Scientist: The target is a DUF2283 domain-containing protein from Bacillales, and the binder is an antibody Fv.
Target sequence: MYVQKENEKINYDKEHDVLYIFIGPPRMAYEDEVSPGIFLRKDDDTDEVIGAIIMGYRKIDIDHLINVIPFQIDFKRINEQFIN
Starting heavy-chain and light-chain sequences: VH: QVQLLESGGKLVKPGGSLRLSCAASGFTFDDDSMIWIRQAPGKGLEWISYIGSLGLIKIYADSLMGRFTISRDNAKNSLYLQMNSLRTEDTAVYYCARDETVYDDSGNEVEYIGHWGQGTLVTVSS VL: DIVMTQSPLSLPVTPGEPASISCRSSQSLLYSDGNNYLEWYLQKPGQSPQLLIYLASNRASGVPDRFSGSGSGTDFTLKISRVEAEDAGVYYCMQSLLYPRTFGGGTKVEIK

Predicted complex (target, then binder):
Amino acid sequence: MYVQKENEKINYDKEHDVLYIFIGPPRMAYEDEVSPGIFLRKDDDTDEVIGAIIMGYRKIDIDHLINVIPFQIDFKRINEQFIN
Amino acid sequence: QVQLLESGGKLVKPGGSLRLSCAASGFTFDDDSMIWIRQAPGKGLEWISYIGSLGLIKIYADSLMGRFTISRDNAKNSLYLQMNSLRTEDTAVYYCARDETVYDDSGNEVEYIGHWGQGTLVTVSS
Amino acid sequence: DIVMTQSPLSLPVTPGEPASISCRSSQSLLYSDGNNYLEWYLQKPGQSPQLLIYLASNRASGVPDRFSGSGSGTDFTLKISRVEAEDAGVYYCMQSLLYPRTFGGGTKVEIK
């Protein structure tokens, strides 16, 4: 399932259980794996965190995600809209 | 016409809590991210919090030390700031602001703060 | 955080004369798209701030052409070609390249 607005995009790949999070306007990014299966999207130019890619989302402890992702995510609403 | 109207600012004691509201009209509220910015009396501007257009992603200035929560209700065209464990240094006029999209000459999408509310005064004092 | 430094702190001007306000950032605001992510705001007495300039040099809608922004990298300037009484207030620069957004300390323009 895919939900898109210009400055906040959430895409959940149900087939592969991957949650994609994009922050702000479209920008070129690289992926930095900060924990197994958890990637921060980082701006190619500034290295600012501009999103996340979470593989195996349904299996990962939410408290672990909070610890390694440096921005706040409303996991309850994401689960309600995309997972449950 | 774009309008942003803050409310809820009042005198509170240190350690107290307060919830600010911002009513939006004149634009498609759920297309834009929203911001809180504050200004202590006689001082400059401080960006303090951001919330994405869907309300799922939030960013806070470190100076808040986890004491504030930004939220929005897109069905009501409303933005909120829940402030807990208030301190005297939180005394300020609080502005809600609209993070608007413009395109440069090359078609790149950029954001700027195009509209500000009137502000609401929060005073934290014994 | 990117530190924004403005000068002067206070700028008394005679109506009809030019004014120039400086803003310096602790790191470059020039992004790979060729834009400098620097904005200028005016807060008139008793009012909320209003946008004057975005992307260092673009005037916002309704802003008179006596206002111009320039600069690149870490050094930026706002110029008012002929100051009018309504231009009195505090001018702020803000960087919009990184979160958190950060403002300069302000420059108070006073009409003599």
């Amino acid at each position: 399932m895919y939900v898109q607005k210009e400055n906040e995009k959430i895409n959940y790949d149900k087939e592969h259980d991957v949650l994609y999070i994009f922050i702000g306007p479209p920008r070129m990014a690289y992926e930095d794996e900060v924990s197994p299966g958890i990637f921060l999207r980082k701006d190619d130019d500034t290295d600012e965190v501009i999103g996340a890619i979470i593989m195996g989302y349904r299996k990962i402890d939410i408290d672990h995600l909070i610890n390694v992702i440096p921005f706040q995510i409303d996991f309850k609403r994401i689960n309600e809209q995309f997972i449950n | 016409q774009v309008q942003l109207l803050e409310s809820g600012g009042k005198l509170v004691k240190p350690g107290g809590s307060l919830r600010l509201s911002c009513a939006a009209s004149g634009f498609t509220f759920d297309d834009d991210s929203m911001i809180w910015i504050r200004q202590a009396p006689g001082k400059g501007l401080e960006w303090i919090s951001y919330i994405g257009s869907l309300g799922l992603i939030k960013i806070y200035a470190d100076s808040l030390m986890g004491r504030f929560t930004i939220s929005r209700d897109n069905a009501k065209n409303s933005l909120y700031l829940q402030m807990n464990s208030l301190r005297t240094e939180d005394t300020a006029v609080y502005y809600c602001a609209r993070d608007e999209t413009v395109y440069d000459d090359s078609g790149n999408e950029v954001e700027y703060i195009g509209h500000w509310g009137q502000g609401t005064l929060v005073t934290v004092s014994s | 955080d990117i530190v924004m430094t403005q000068s002067p702190l206070s700028l008394p001007v005679t109506p009809g004369e030019p004014a120039s306000i400086s803003c310096r950032s602790s790191q470059s605001l020039l992004y790979s798209d060729g834009n400098n992510y620097l904005e200028w705001y005016l807060q008139k007495p008793g009012q909320s701030p209003q946008l004057l300039i975005y992307l260092a040099s673009n005037r916002a809608s309704g802003v008179p052409d006596r206002f111009s922004g320039s600069g690149s990298g870490t050094d930026f300037t706002l110029k008012i070609s002929r100051v009018e009484a309504e231009d009195a207030g505090v001018y702020y620069c803000m960087q919009s390249l990184l979160y958190p957004r950060t403002f300069g300390g302000g420059t108070k323009v006073e009409i003599k």

Colleague: Structures and binding changes here are all computed, none of them measured. Numbering runs sequentially along each chain.

Scientist: The first design makes the heavy-chain change G55K, in CDR-H2. What happens?

Colleague: Predicted affinity falls sharply, so the starting design stays the current lead. G55 has no side chain, and its backbone hydrogen-bonds to target E8 and R77. With K55 the model finds no reliable placement for the complex, so there are no new contacts to compare. Lysine does bring bulk and positive charge to a spot beside R77, which may be part of the problem.

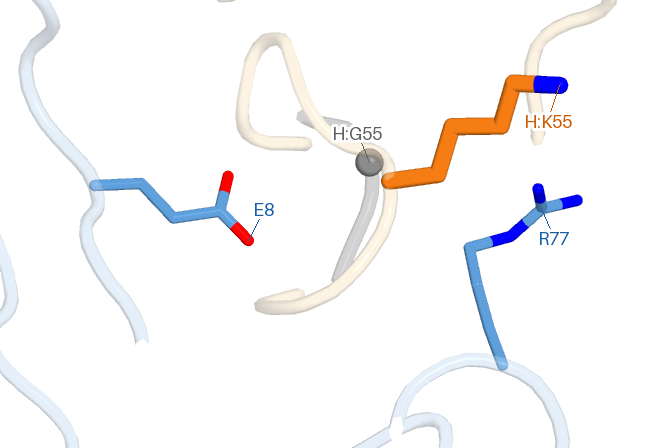
Heavy-chain G55K, with the old side chain in gray, the new one in orange and target residues E8 and R77 in blue. Throughout, dashed lines are the polar contacts of just the one model drawn; some don't hold up in repeat predictions, and the text doesn't count them.

Scientist: Next is heavy-chain K58S, near the end of the same loop. How does it fare?

Colleague: This change is predicted to boost binding by a large margin, and it becomes the current lead. K58 pairs backbone to backbone with target Q72 and also lays its side chain against Q72. S58 keeps the backbone pairing and gives up the side-chain packing. Elsewhere, light-chain Y99 now packs against target E48. Those contacts don't account for so large a gain. One possibility is that lysine's charge has no opposite partner here, so little is lost with it.

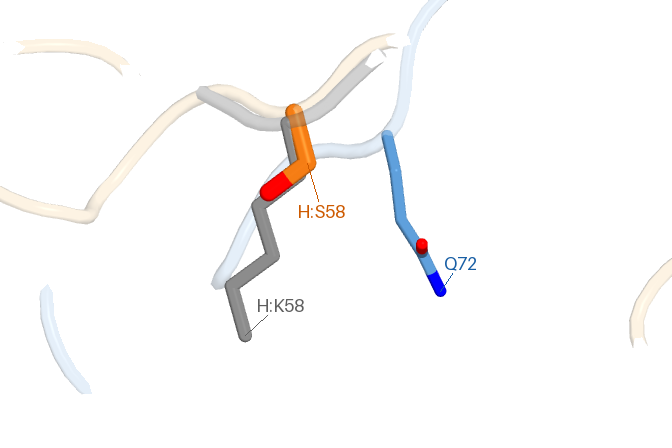
Heavy-chain K58S beside target residue Q72.

Scientist: With S58 in place, what does heavy-chain G55E do?

Colleague: It is predicted to bind much worse, and the lead is unchanged. In the lead, the backbone of G55 hydrogen-bonds to target E8. E55 loses that bond but gains a salt bridge with target R77 and packs against it. Neighboring L54 also loses its backbone hydrogen bond to R77. The likely reading is that one new charge pair doesn't repay the disturbed backbone contacts.

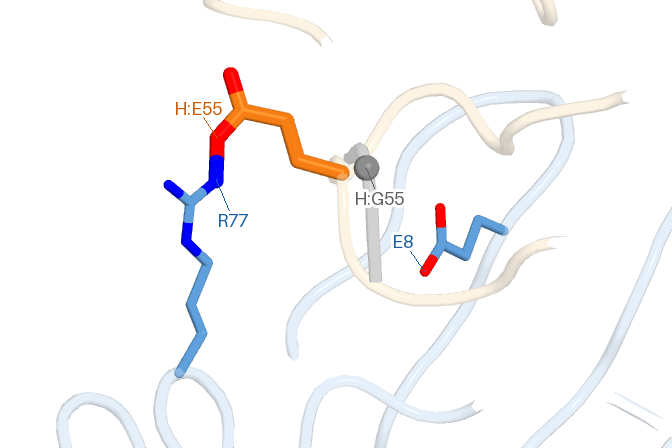
Heavy-chain G55E with target residues E8 and R77.

Scientist: One position along is heavy-chain L56R. What is the outcome there?

Colleague: A large predicted loss of affinity, so L56 stays. L56 packs against target I10, R77 and I78, while its backbone bonds to E8 and D74. R56 keeps all of that and adds a salt bridge with E8 and a hydrogen bond to Q81. Heavy-chain R72 gains a backbone hydrogen bond to R77 as well. By contacts alone this looks like an improvement, so they don't explain the result. A plausible cost is placing a charged side chain against the greasy I10 and I78.

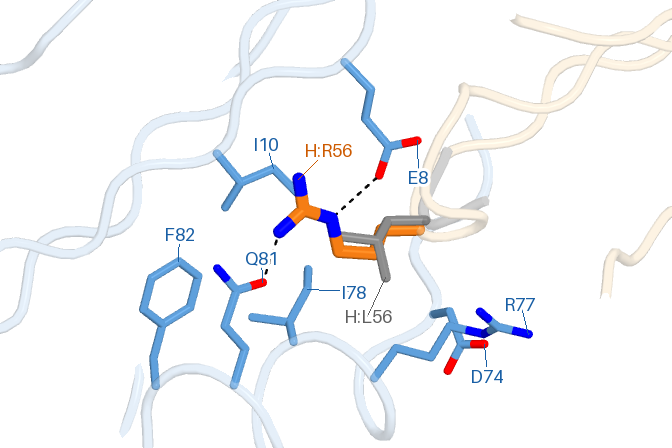
Heavy-chain L56R among target residues E8, I10, D74, R77, I78, Q81 and F82.

Scientist: Moving to the light chain, what about L98V in CDR-L3?

Colleague: Predicted binding hardly moves, and the current lead keeps L98. Both side chains pack against target T46 and E48. Light-chain S32 loses a hydrogen bond to target D45, with no visible penalty. Valine is smaller but still nonpolar, which is probably why it can stand in for leucine.

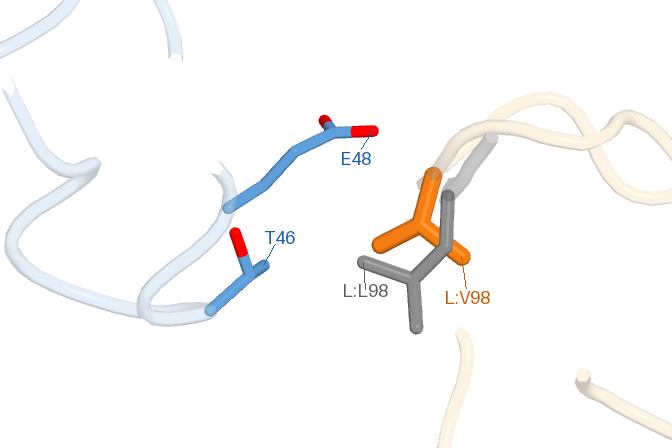
Light-chain L98V with target residues T46 and E48.

Scientist: And its neighbor, light-chain L97F?

Colleague: That one is predicted to diminish binding, so it is not kept. L97 packs against target T46, and so does F97. The losses are elsewhere: heavy-chain S53 drops a backbone hydrogen bond to target E8, and light-chain S32 no longer packs against D45. The larger aromatic ring may be shifting the fit slightly, though the model doesn't show that directly.

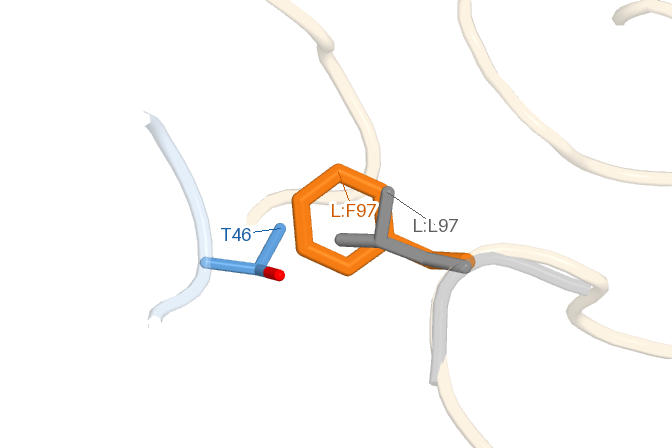
Light-chain L97F with target residue T46.

Scientist: Back in CDR-H2, how does heavy-chain L54R do?

Colleague: The predicted affinity falls, and L54 remains. L54 packs its side chain on target E8, while its backbone hydrogen-bonds to E8 and R77. R54 holds the backbone bonds but loses the packing, and no salt bridge with E8 appears in its place. I57 gains packing on target I10, while S53 loses a backbone hydrogen bond to N7. It seems that leucine's nonpolar contact is given up and the new charge finds no partner.

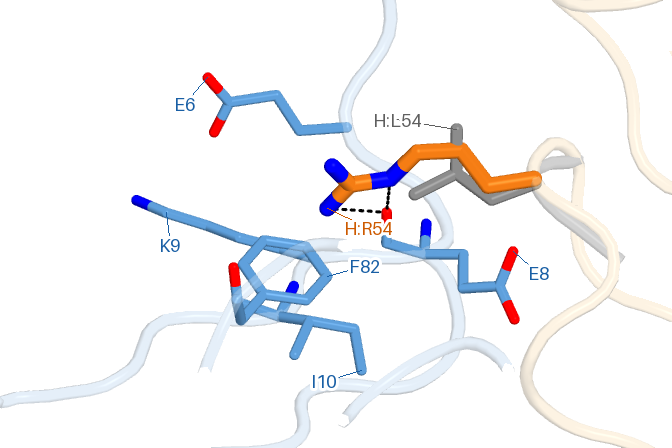
Heavy-chain L54R near target residues E6, E8, K9, I10 and F82.

Scientist: Light-chain Y37D puts a negative charge in CDR-L1. Does that matter?

Colleague: Very little: predicted binding stays about level, so the lead stands. Y37 only grazes target R27, and D37 makes no lasting contact with the target at all. Heavy-chain E109 also loses its packing on target P26. Aspartate could in principle attract R27, but no such pairing forms in the model. A side chain with so little contact has little to lose.

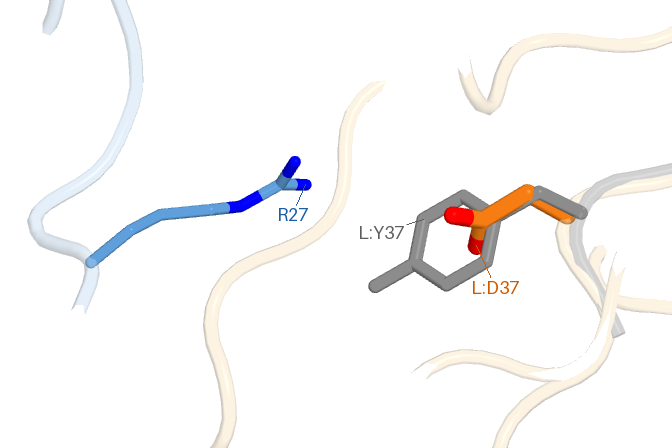
Light-chain Y37D with target residue R27.

Scientist: What about heavy-chain Y103W, in CDR-H3?

Colleague: No real change in predicted affinity, so Y103 is retained. In the current lead, Y103 has no steady contact with the target. W103 packs against target V3, and heavy-chain D32 gains a salt bridge with target K5. The additional contacts bring no predicted benefit, and nothing in the model says why.

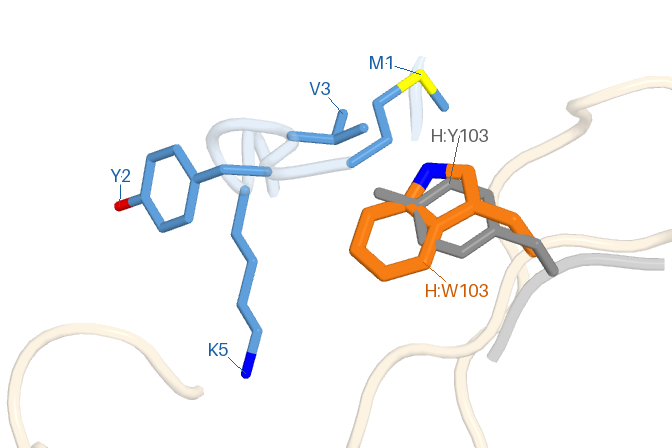
Heavy-chain Y103W near target residues M1, Y2, V3 and K5.

Scientist: Light-chain L30V is another nonpolar swap, this time in CDR-L1. What does it do?

Colleague: It is predicted to bind about as well as the lead, which is left as it is. L30 and V30 each make only marginal contact with target D45. Trading one nonpolar side chain for a smaller one at the fringe of the interface would be expected to matter little.

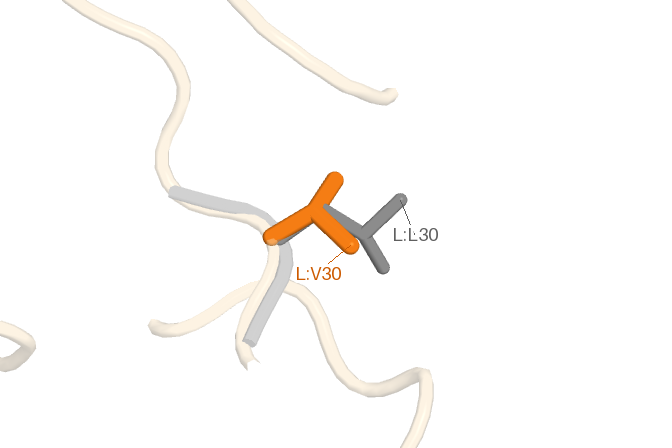
Light-chain L30V, where no target residue is close enough to be drawn.

Scientist: Then heavy-chain V102G, which strips a side chain from CDR-H3?

Colleague: Predicted binding is essentially unchanged, and V102 stays. Neither residue has a steady contact with the target. Around them, heavy-chain Y50 gains a side-chain hydrogen bond to the backbone of target N7, and the backbone of G55 gains one to R77. Against that, E109 loses its packing on target P25 and P26. These gains and losses may roughly cancel.

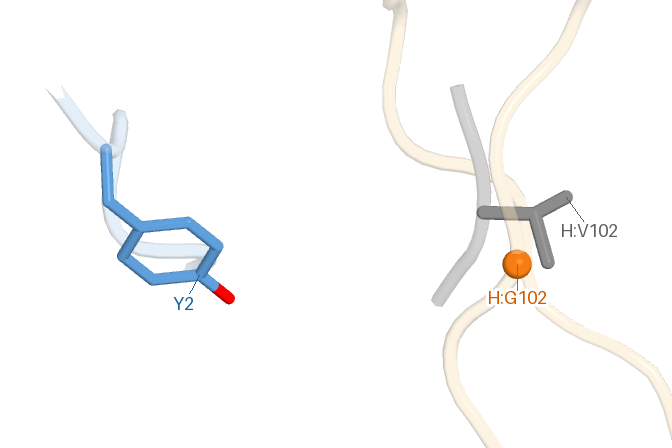
Heavy-chain V102G near target residue Y2.

Scientist: Light-chain Y31D is next, in CDR-L1. How does it come out?

Colleague: Predicted affinity drops a long way, so the change is dropped too. Y31 packs against target R27, D43, D45 and T46 and hydrogen-bonds to D43. D31 loses all of this and sits close to D43 and D45, which carry the same negative charge. Light-chain Y99 also loses its backbone hydrogen bond to E48, and heavy-chain E109 its packing on P26. Repulsion between like charges is the likeliest reason.

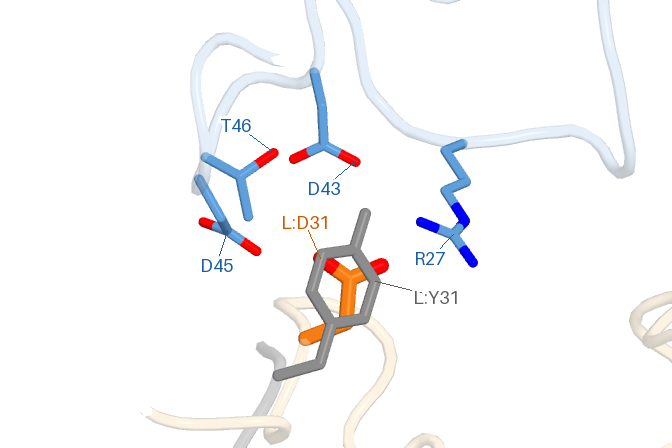
Light-chain Y31D with target residues R27, D43, D45 and T46.

Scientist: Heavy-chain G55A adds just a methyl group at position 55. Is that tolerated?

Colleague: Not according to the predictions: binding is expected to be much weaker, and G55 stays. A55 keeps the backbone hydrogen bond to target E8 and packs on R77. Its neighbors shift, though. L54 loses its packing on E8 and its backbone bond to R77, while L56 loses I78 and picks up E8. Lysine, glutamate and alanine differ in charge and length, yet all three fare badly, so this spot probably has no room for a side chain.

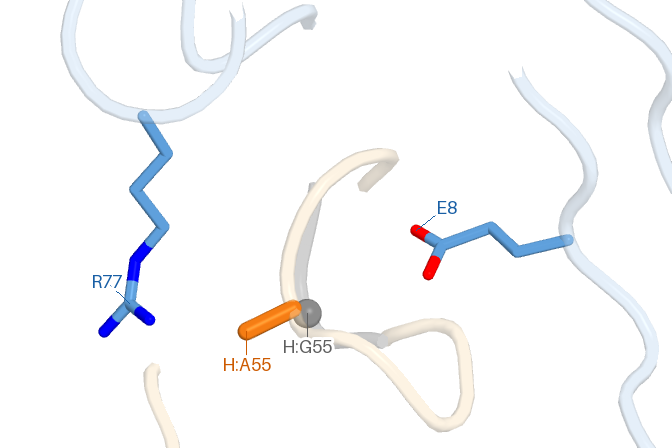
Heavy-chain G55A with target residues E8 and R77.

Scientist: In CDR-H1, what does heavy-chain S33N do?

Colleague: It is predicted to bind worse than the lead, which keeps S33. S33 only just reaches target N7, whereas N33 packs against it. At the same time, heavy-chain S53 loses both its backbone and its side-chain hydrogen bonds to N7, and light-chain Y99 no longer packs on E48. The bulkier asparagine may be crowding S53 away from N7.

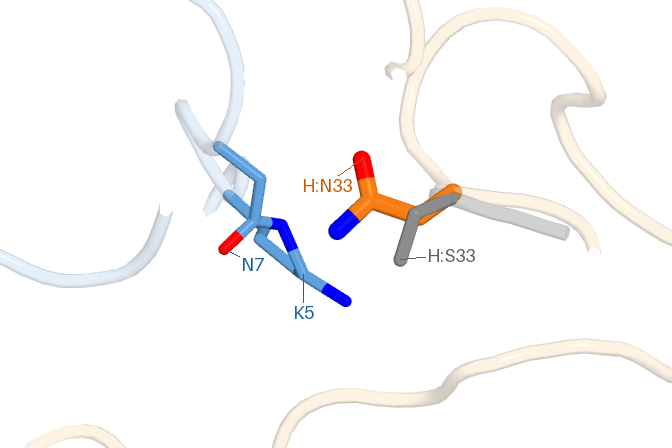
Heavy-chain S33N with target residues K5 and N7.

Scientist: Light-chain Y99R, in CDR-L3, swaps an aromatic ring for a positive charge. What is the result?

Colleague: Predicted affinity rises, and the current lead now carries R99 along with S58. Y99 packs on target E48 and hydrogen-bonds to it through its backbone. R99 keeps both contacts and adds a salt bridge with E48. Heavy-chain Y50 also starts to pack on target I23. The simplest explanation is the match of opposite charges, gained without losing what was already there.

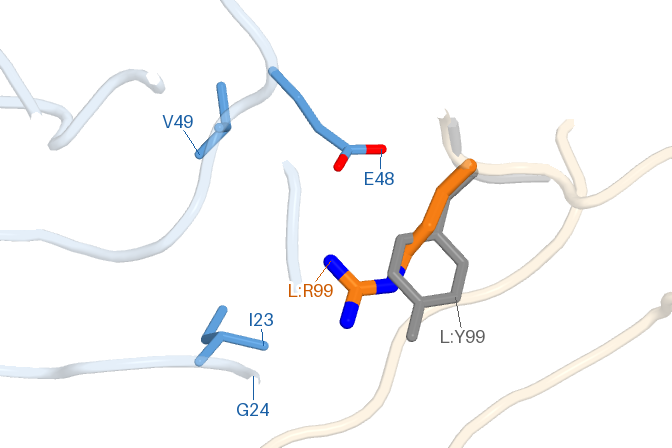
Light-chain Y99R near target residues I23, G24, E48 and V49.

Scientist: Since Y50 now touches I23, what happens with heavy-chain Y50Q?

Colleague: Predicted binding stays much the same, so Y50 is kept. Q50 has no steady contact with the target, and the packing on I23 disappears. That contact seems to contribute little to the prediction.

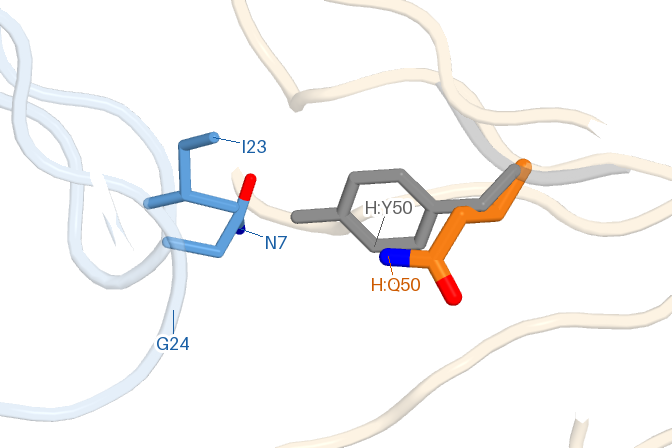
Heavy-chain Y50Q with target residues N7, I23 and G24.

Scientist: And light-chain Y31I, at the position where aspartate was tried?

Colleague: It is predicted to bind about equally well, and Y31 stays in the lead. I31 packs only on target D45, losing R27, T46, and both the packing and the hydrogen bond at D43. Light-chain S32 also loses its backbone bond to D45 and its packing there. With isoleucine level and aspartate far worse, avoiding negative charge appears to matter more than keeping tyrosine's own contacts.

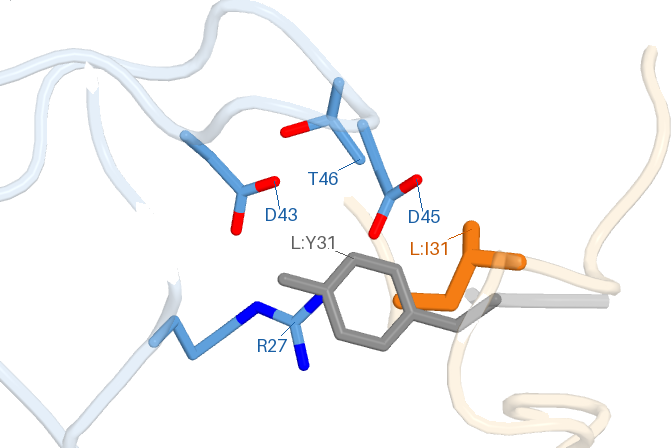
Light-chain Y31I with target residues R27, D43, D45 and T46.

Scientist: So which design is the overall best?

Colleague: The one carrying heavy-chain K58S and light-chain Y99R, predicted to bind far better than the start.
Final heavy-chain and light-chain sequences: VH: QVQLLESGGKLVKPGGSLRLSCAASGFTFDDDSMIWIRQAPGKGLEWISYIGSLGLISIYADSLMGRFTISRDNAKNSLYLQMNSLRTEDTAVYYCARDETVYDDSGNEVEYIGHWGQGTLVTVSS VL: DIVMTQSPLSLPVTPGEPASISCRSSQSLLYSDGNNYLEWYLQKPGQSPQLLIYLASNRASGVPDRFSGSGSGTDFTLKISRVEAEDAGVYYCMQSLLRPRTFGGGTKVEIK

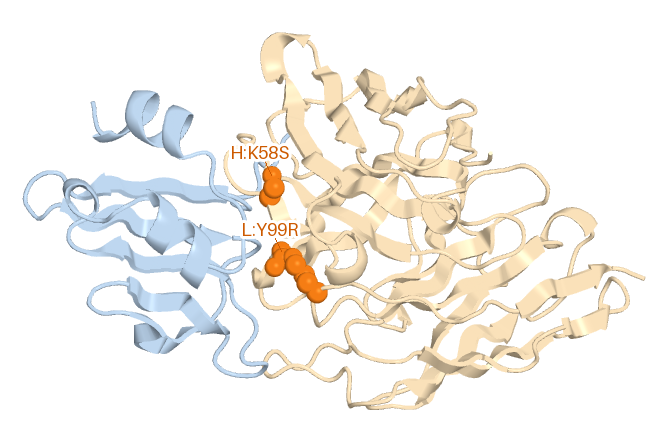
The whole final complex, with the target in pale blue, the binder in pale orange and the side chains that differ from the start as orange spheres.

Scientist: What does this target want from a binder, then?

Colleague: Mostly a well-fitted CDR-H2. Heavy-chain residues 53 to 58 run along target N7, E8, D74 and Q72, largely through backbone hydrogen bonds. The predictions favor glycine at 55, where every side chain tried is costly. They favor leucine over arginine at 54 and 56, even where arginine gains a salt bridge. I57 packs on target I10, I21, I23, F71 and I73; it was never varied, so its importance is only inferred. At 58, small, uncharged serine is favored over lysine, for reasons the contacts leave open. In CDR-H1, serine at 33 is favored over asparagine.

The light chain covers target D43, D45, T46 and E48. Arginine at 99 suits the negative E48. Position 31 accepts tyrosine or isoleucine but not aspartate, which faces D43 and D45. Leucine is favored over phenylalanine at 97, while 98 takes leucine or valine.

The changes tried at heavy-chain 50, 102 and 103 and light-chain 30 and 37 make little predicted difference. What to avoid is bulk at G55, arginine in place of the CDR-H2 leucines, and negative charge beside the target's aspartates. A new contact alone is also a poor guide, since several designs gain one and are still predicted to bind worse.